# Designing a minibinder against a bacterial Spx/MgsR regulator

The target is a bacterial transcriptional regulator of the Spx/MgsR family.

Target sequence: MKVYGIKNCDTVKKALKFLEENKIDYTFVDYKKTPPTKSDIARWKKEFGELPVNKRGPTFRKIKDAFEAASAAEKVQLLIDNTSAIKRPLVEVDGKAILLGFDASEWSAKL

Starting binder: GDEELRRIFSALRRKVKTEQARHAAERLLNRAKSDPEIAREILEAARRAESLEKAGREAVEIFRRHGKPPPYAVRVVLKALRQ

Co-folded model of the target and the binder:
Amino acid sequence: MKVYGIKNCDTVKKALKFLEENKIDYTFVDYKKTPPTKSDIARWKKEFGELPVNKRGPTFRKIKDAFEAASAAEKVQLLIDNTSAIKRPLVEVDGKAILLGFDASEWSAKL
Amino acid sequence: GDEELRRIFSALRRKVKTEQARHAAERLLNRAKSDPEIAREILEAARRAESLEKAGREAVEIFRRHGKPPPYAVRVVLKALRQ
Repeated sequence: MKVYGIKNCDTVKKALKFLEENKIDYTFVDYKKTPPTKSDIARWKKEFGELPVNKRGPTFRKIKDAFEAASAAEKVQLLIDNTSAIKRPLVEVDGKAILLGFDASEWSAKL
Repeated sequence: GDEELRRIFSALRRKVKTEQARHAAERLLNRAKSDPEIAREILEAARRAESLEKAGREAVEIFRRHGKPPPYAVRVVLKALRQ
């Protein structure tokens, strides 16, 4: 299991605590240290039906006008260049994204 | 009942070698205790099993075939049984 996110995010901290309390082994991938590739974002878009954008955070507010005017390919690059605008946590199992955002009820049901 | 389910899953926990797999098996036990339909199937299969160990393996397969939550715990236990 891979968990993508930002280590200093409160929601990510809650999610990692959930995994540890349930003895679920994981590898954490920090978006700020290892930005996702174009291939990662394309895979996630396909699996969730949309780009995994954190539209309610300050980083997205800074890039909102550029993002809304951007082509599909430019939107992907904007997320890679502004990783705090990527929605988190994101969970992959064997290369398949299965969870986006932390919800204790959903995570209890799936894990 | 619940004591027989515990015996079946205890045999399963003894077979798996990782803390993650043992904890996943406990989550499956707790789910079986709260789901009468899956509990009945597990207990019915256990009557036909050659051992508690085989009954434990069949219990995990019953979870997998029905797609019962939690599916990741099922995956973890099945992977551990293939060692």

All structures and binding effects described here are computed, and it would take experiments to confirm them.

## The contacts from helices 2 and 5

The first design makes the change Y72->W in helix 5 of the binder, and predicted binding is reduced. The original tyrosine rests against target M1, V93 and L111, while its backbone hydrogen-bonds to the backbone of target K110. With tryptophan, the binder has no reliable modelled position on the target. The larger ring may not fit this hydrophobic patch, where the two ends of the target chain meet. The starting sequence remains the working design.

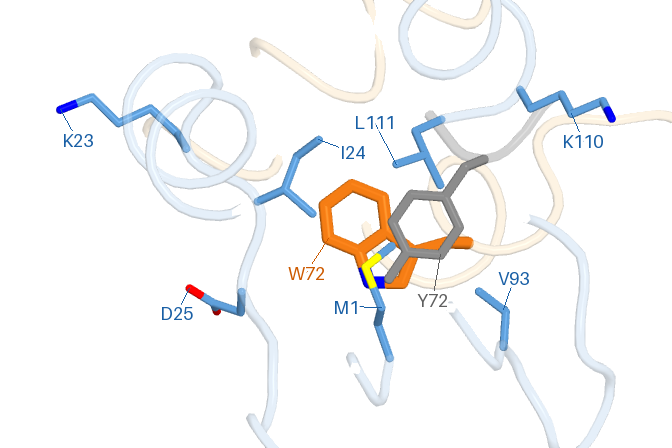
Y72->W with target M1, V93, K110 and L111 among the residues drawn, showing the old side chain in gray, the new one in orange and the target in blue. Throughout, dashed lines are the polar contacts of just the one model drawn; some don't hold up in repeat predictions, and the text doesn't count them.

In binder helix 2, R27->K is predicted to be tolerated. Arginine hydrogen-bonds to the backbones of target N22 and L111, and lysine still bonds to both residues while also lying against N22. Another long, positively charged donor can apparently do the same job. With no clear gain, the working design keeps arginine.

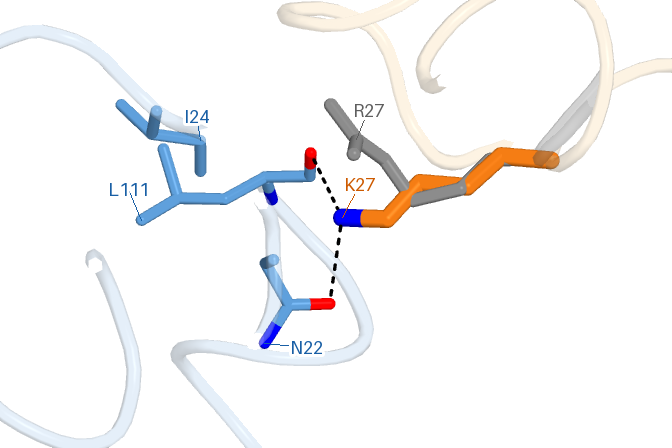
R27->K beside target N22, I24 and L111.

Predicted affinity falls with A73->L in helix 5. The alanine only grazes target L111, and the leucine version yields no dependable complex. A light contact can look like room to grow, but here it may mean that only a small residue fits.

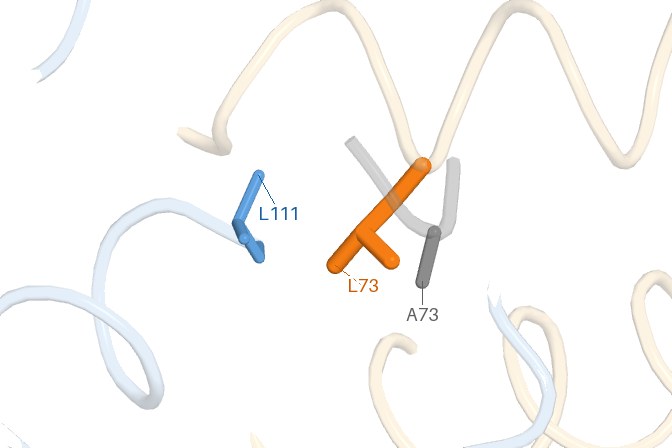
A73->L next to target L111.

The helix 2 change H23->Q leaves predicted binding essentially unchanged. Histidine sits against target N22 and K23 and bonds to the N22 backbone, whereas glutamine touches N22 and bonds to the backbone of target E21. Nearby, binder Q20 shifts from target D25 toward K23, and binder R27 rearranges its bond to N22 and gains packing on target L111. These exchanges seem to cancel out, and histidine stays.

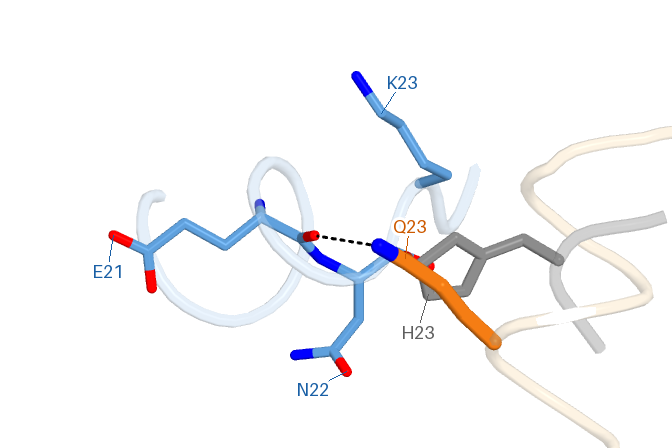
H23->Q with target E21, N22 and K23.

The next design carries R27->Q, which is computed to be unfavorable. Where arginine links the backbones of target N22 and L111, glutamine gives no trustworthy binding arrangement. Glutamine can donate hydrogen bonds too, so the contrast with lysine suggests that this position needs reach, positive charge or both.

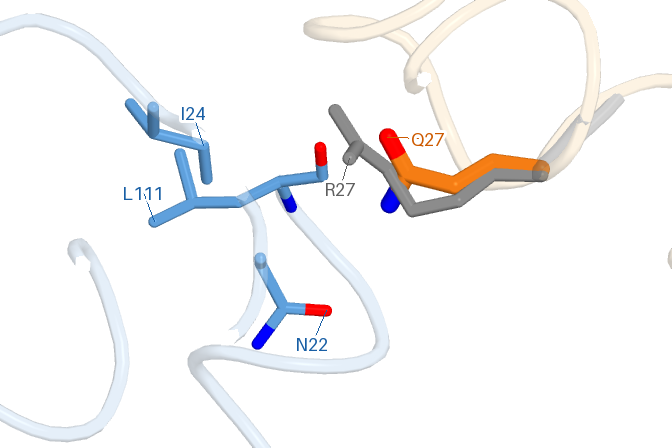
R27->Q overlaid on the working design's pose, with target N22, I24 and L111.

With Q20->W, near the start of helix 2, predicted affinity is lower. Glutamine lies along target I24 and D25 and hydrogen-bonds to the D25 backbone. The tryptophan design cannot be placed with confidence, perhaps because a bulky ring cannot reproduce that close polar contact. The working design is still the starting sequence.

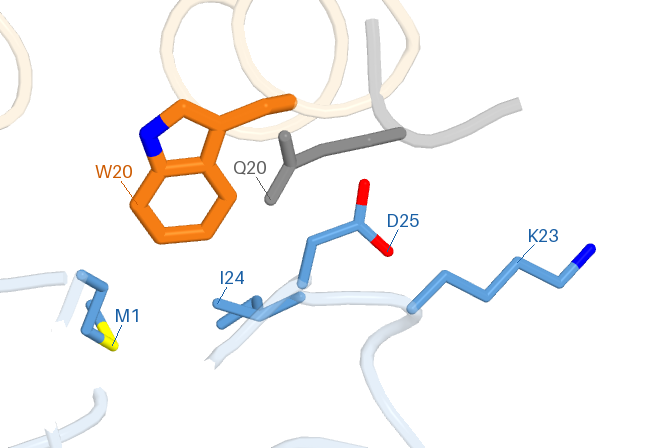
Q20->W near target M1, K23, I24 and D25.

## Charged positions around the binding face

Reversing a charge in helix 5 with K79->E improves predicted binding greatly. Neither residue makes a lasting contact with the target, but the interface shifts elsewhere. Binder A73 gains a backbone-to-backbone hydrogen bond with target L111, and binder R27 settles against target N22 and L111. Meanwhile, binder P70, P71 and R75 lose their packing on target L111, K110 and V93, respectively.

The effect appears indirect. The binder is rich in lysine and arginine, so an acidic residue might steady its helix or ease its approach to the target's lysines. E79 becomes part of the working design.

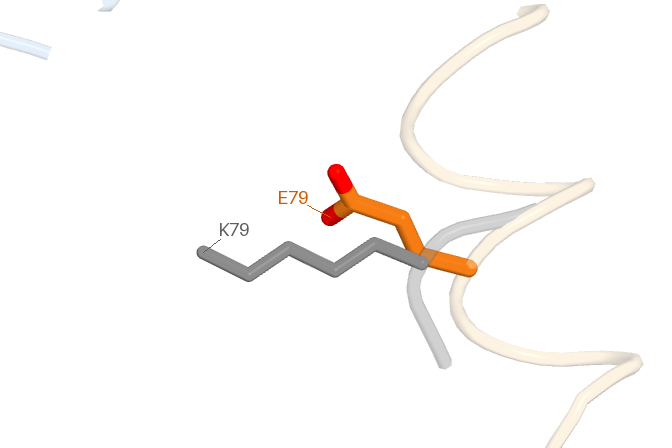
K79->E, with no target residue near enough to be drawn.

A charge reversal in helix 2, R31->E, is predicted to be very damaging. In the working design, this arginine leans on target A109, while glutamate finds no stable partner. Binder R27 also loses its hold on target N22 and I24, and new contacts, including its bond to the target S108 backbone, do not appear to compensate. Target S108 and A109 lie at the C-terminal end of a helix, where exposed carbonyl oxygens would plausibly repel a carboxylate.

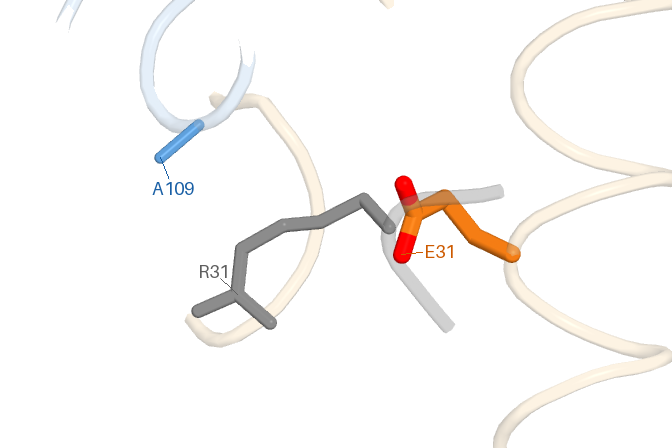
R31->E alongside target A109.

In helix 1, R6->E is computed to be about neutral and is not carried forward. Neither side chain engages the target consistently. Making the binder more negative is evidently not enough in itself, and the location of the charge seems to matter.

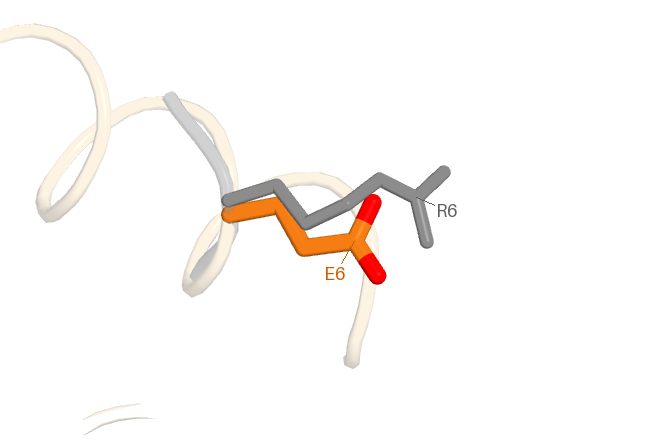
R6->E, with no target residue within drawing range.

Back in helix 2, predicted affinity rises with R31->K. In place of arginine's packing on target A109, lysine hydrogen-bonds to the backbones of target S108 and A109. Its compact ammonium group probably suits the carbonyls at this helix end, which also fits the glutamate result. Elsewhere, binder E19 gains a salt bridge to target K23, while binder Q20 loses its bond to target D25 and binder R27 its packing on target L111. The working design now carries K31 and E79.

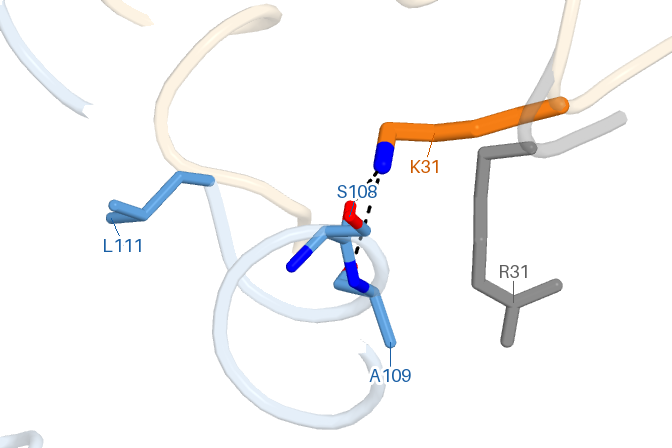
R31->K with target S108, A109 and L111.

## Around the target's C-terminal leucine

When R27->Q is made in this updated binder, predicted affinity falls sharply. The arginine bonds to the backbones of target N22 and L111 and rests on target N22 and I24. Glutamine again leaves the complex without a reliable model, so the neighboring binder K31 does not appear to cover for the missing arginine.

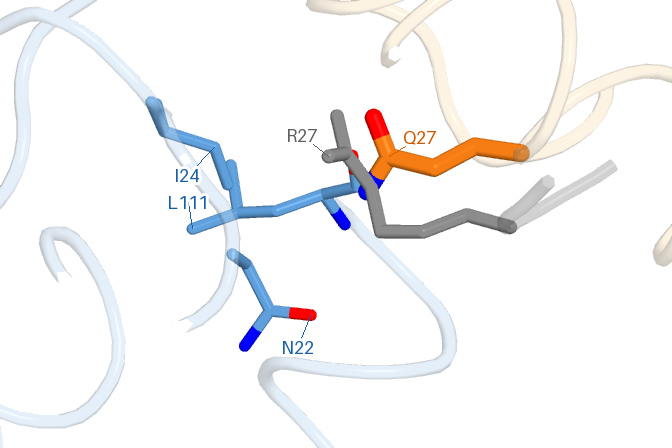
R27->Q beside target N22, I24 and L111.

A73->P in helix 5 is computed to be strongly unfavorable. Proline touches target L111 but lacks alanine's backbone hydrogen bond to it, as expected for a residue with no amide hydrogen to donate. Binder R75 regains contact with target V93, but binder E19 loses its salt bridge to target K23, and binder H23 no longer lies against target N22. The missing backbone bond is a likely cause, possibly together with crowding by the ring.

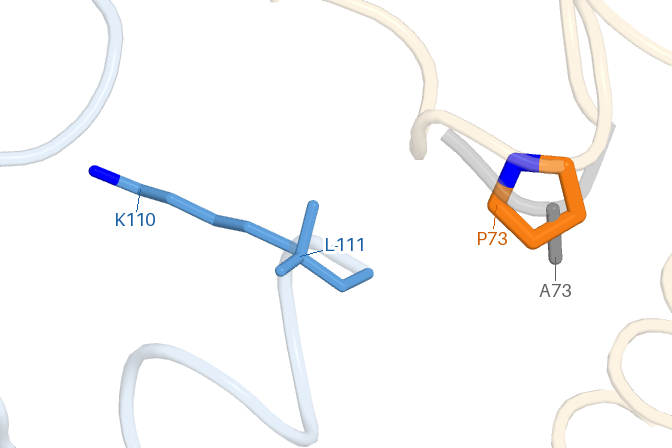
A73->P next to target K110 and L111.

One position earlier, Y72->I gives much lower predicted affinity. Tyrosine here spans target M1, I24, V93 and L111. Isoleucine preserves the backbone bond to target K110, but its side chain reaches only L111. Being hydrophobic seems insufficient, since a short, branched residue leaves most of the patch uncovered.

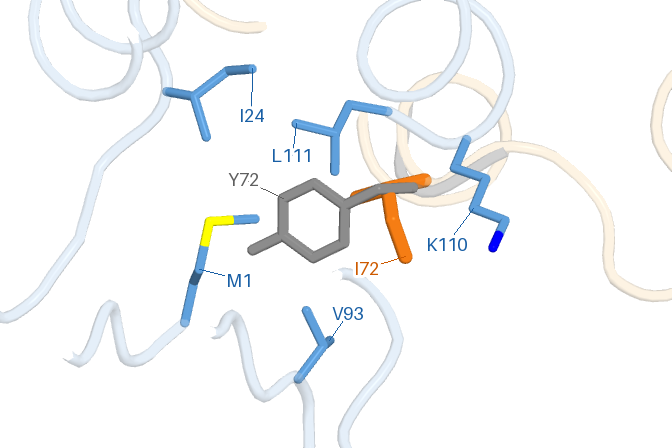
Y72->I among target M1, I24, V93, K110 and L111.

## The binder's N-terminus and its contact helices

Predicted binding is improved by D2->E, a conservative change at the start of helix 1. Neither acid has a persistent target contact, though binder Q20 recovers its bond to the target D25 backbone and binder R75 again touches target V93. The contacts do not explain how position 2 brings this about. E2 joins K31 and E79 in the working design.

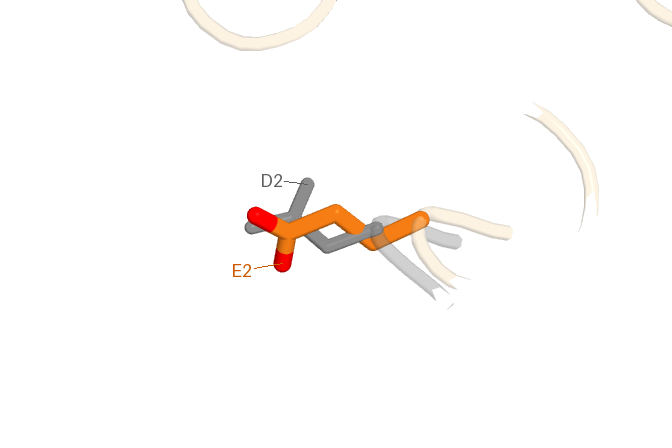
D2->E, with no target residue close enough to show.

Y72->A is predicted to be highly damaging. It removes the ring that covers target M1, V93 and L111, and no convincing bound arrangement remains. Together with the tryptophan and isoleucine designs, this suggests that the patch selects for the size and shape of tyrosine.

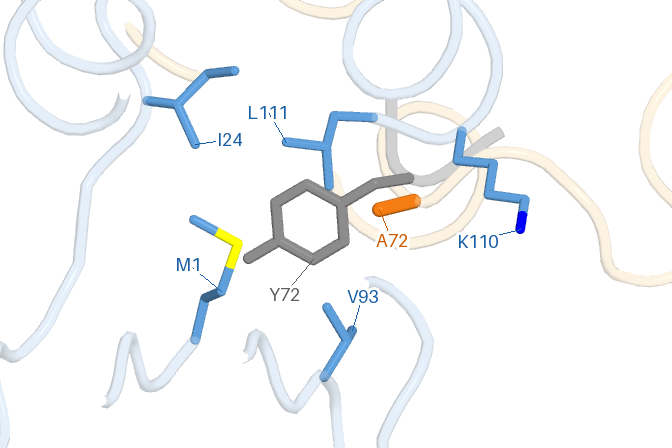
Y72->A with target M1, I24, V93, K110 and L111.

With K31->V in helix 2, predicted binding is greatly reduced. Lysine's amine bonds to the backbones of target S108 and A109, whereas the valine design has no dependable placement. Valine is short, has no side-chain donor and is a poorer helix former, any of which could contribute.

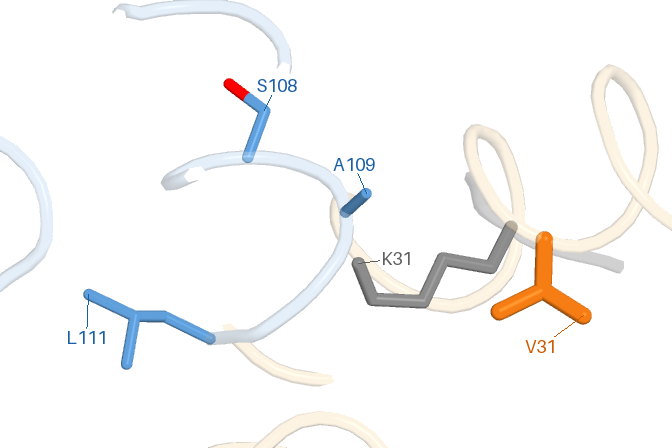
K31->V overlaid on the working design's pose, with target S108, A109 and L111.

For A73->V in helix 5, predicted affinity is far lower. Alanine pairs its backbone with that of target L111, but with valine the binding geometry is uncertain. Unlike proline, valine keeps its amide hydrogen, so its branched side chain may instead obstruct the close approach or disturb the helix. A need for a small residue would also fit the leucine result.

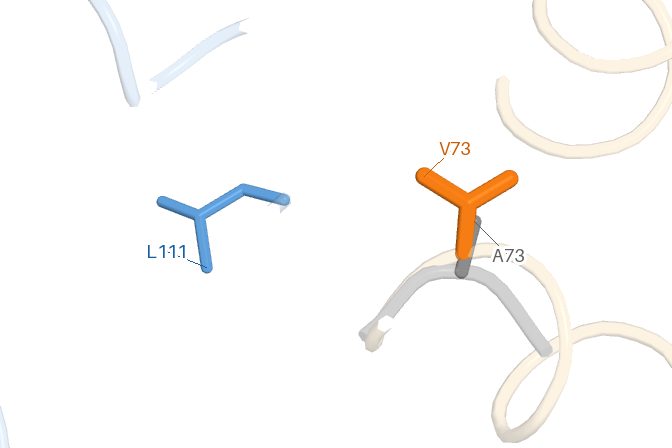
A73->V beside target L111.

## The whole interface

The best design combines D2->E, R31->K and K79->E, and its predicted affinity is far higher than that of the starting binder.

Final binder: GEEELRRIFSALRRKVKTEQARHAAERLLNKAKSDPEIAREILEAARRAESLEKAGREAVEIFRRHGKPPPYAVRVVLEALRQ

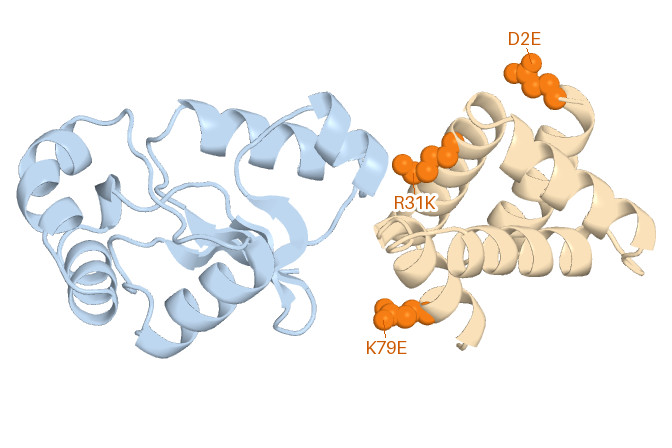
The final complex, with the target in pale blue, the binder in pale orange and the side chains that differ from the start as orange spheres.

The predictions favor a binder that holds the target's C-terminal end with both helix 5 and helix 2. On helix 5, they favor tyrosine at position 72 to cover target M1, V93 and L111, followed by a small alanine at 73, with the backbones of these residues bonding to target K110 and L111. Binder R75 adds a salt bridge to target D94, although no design tests its importance.

On helix 2, positions 27 and 31 are predicted to need long, positively charged donors for the target's backbone oxygens. Arginine or lysine serves at 27, bridging target N22 and L111, and lysine is preferred at 31, against target S108 and A109. Binder E19, Q20 and H23 form a polar edge along target N22 to D25, with glutamine also tolerated at binder position 23. Away from the contacts, glutamate is favored at binder positions 79 and 2, for reasons that remain uncertain.

The predictions argue against tryptophan, isoleucine or alanine at binder position 72, larger residues or proline at 73, glutamine at 27, glutamate or valine at 31, and tryptophan at 20.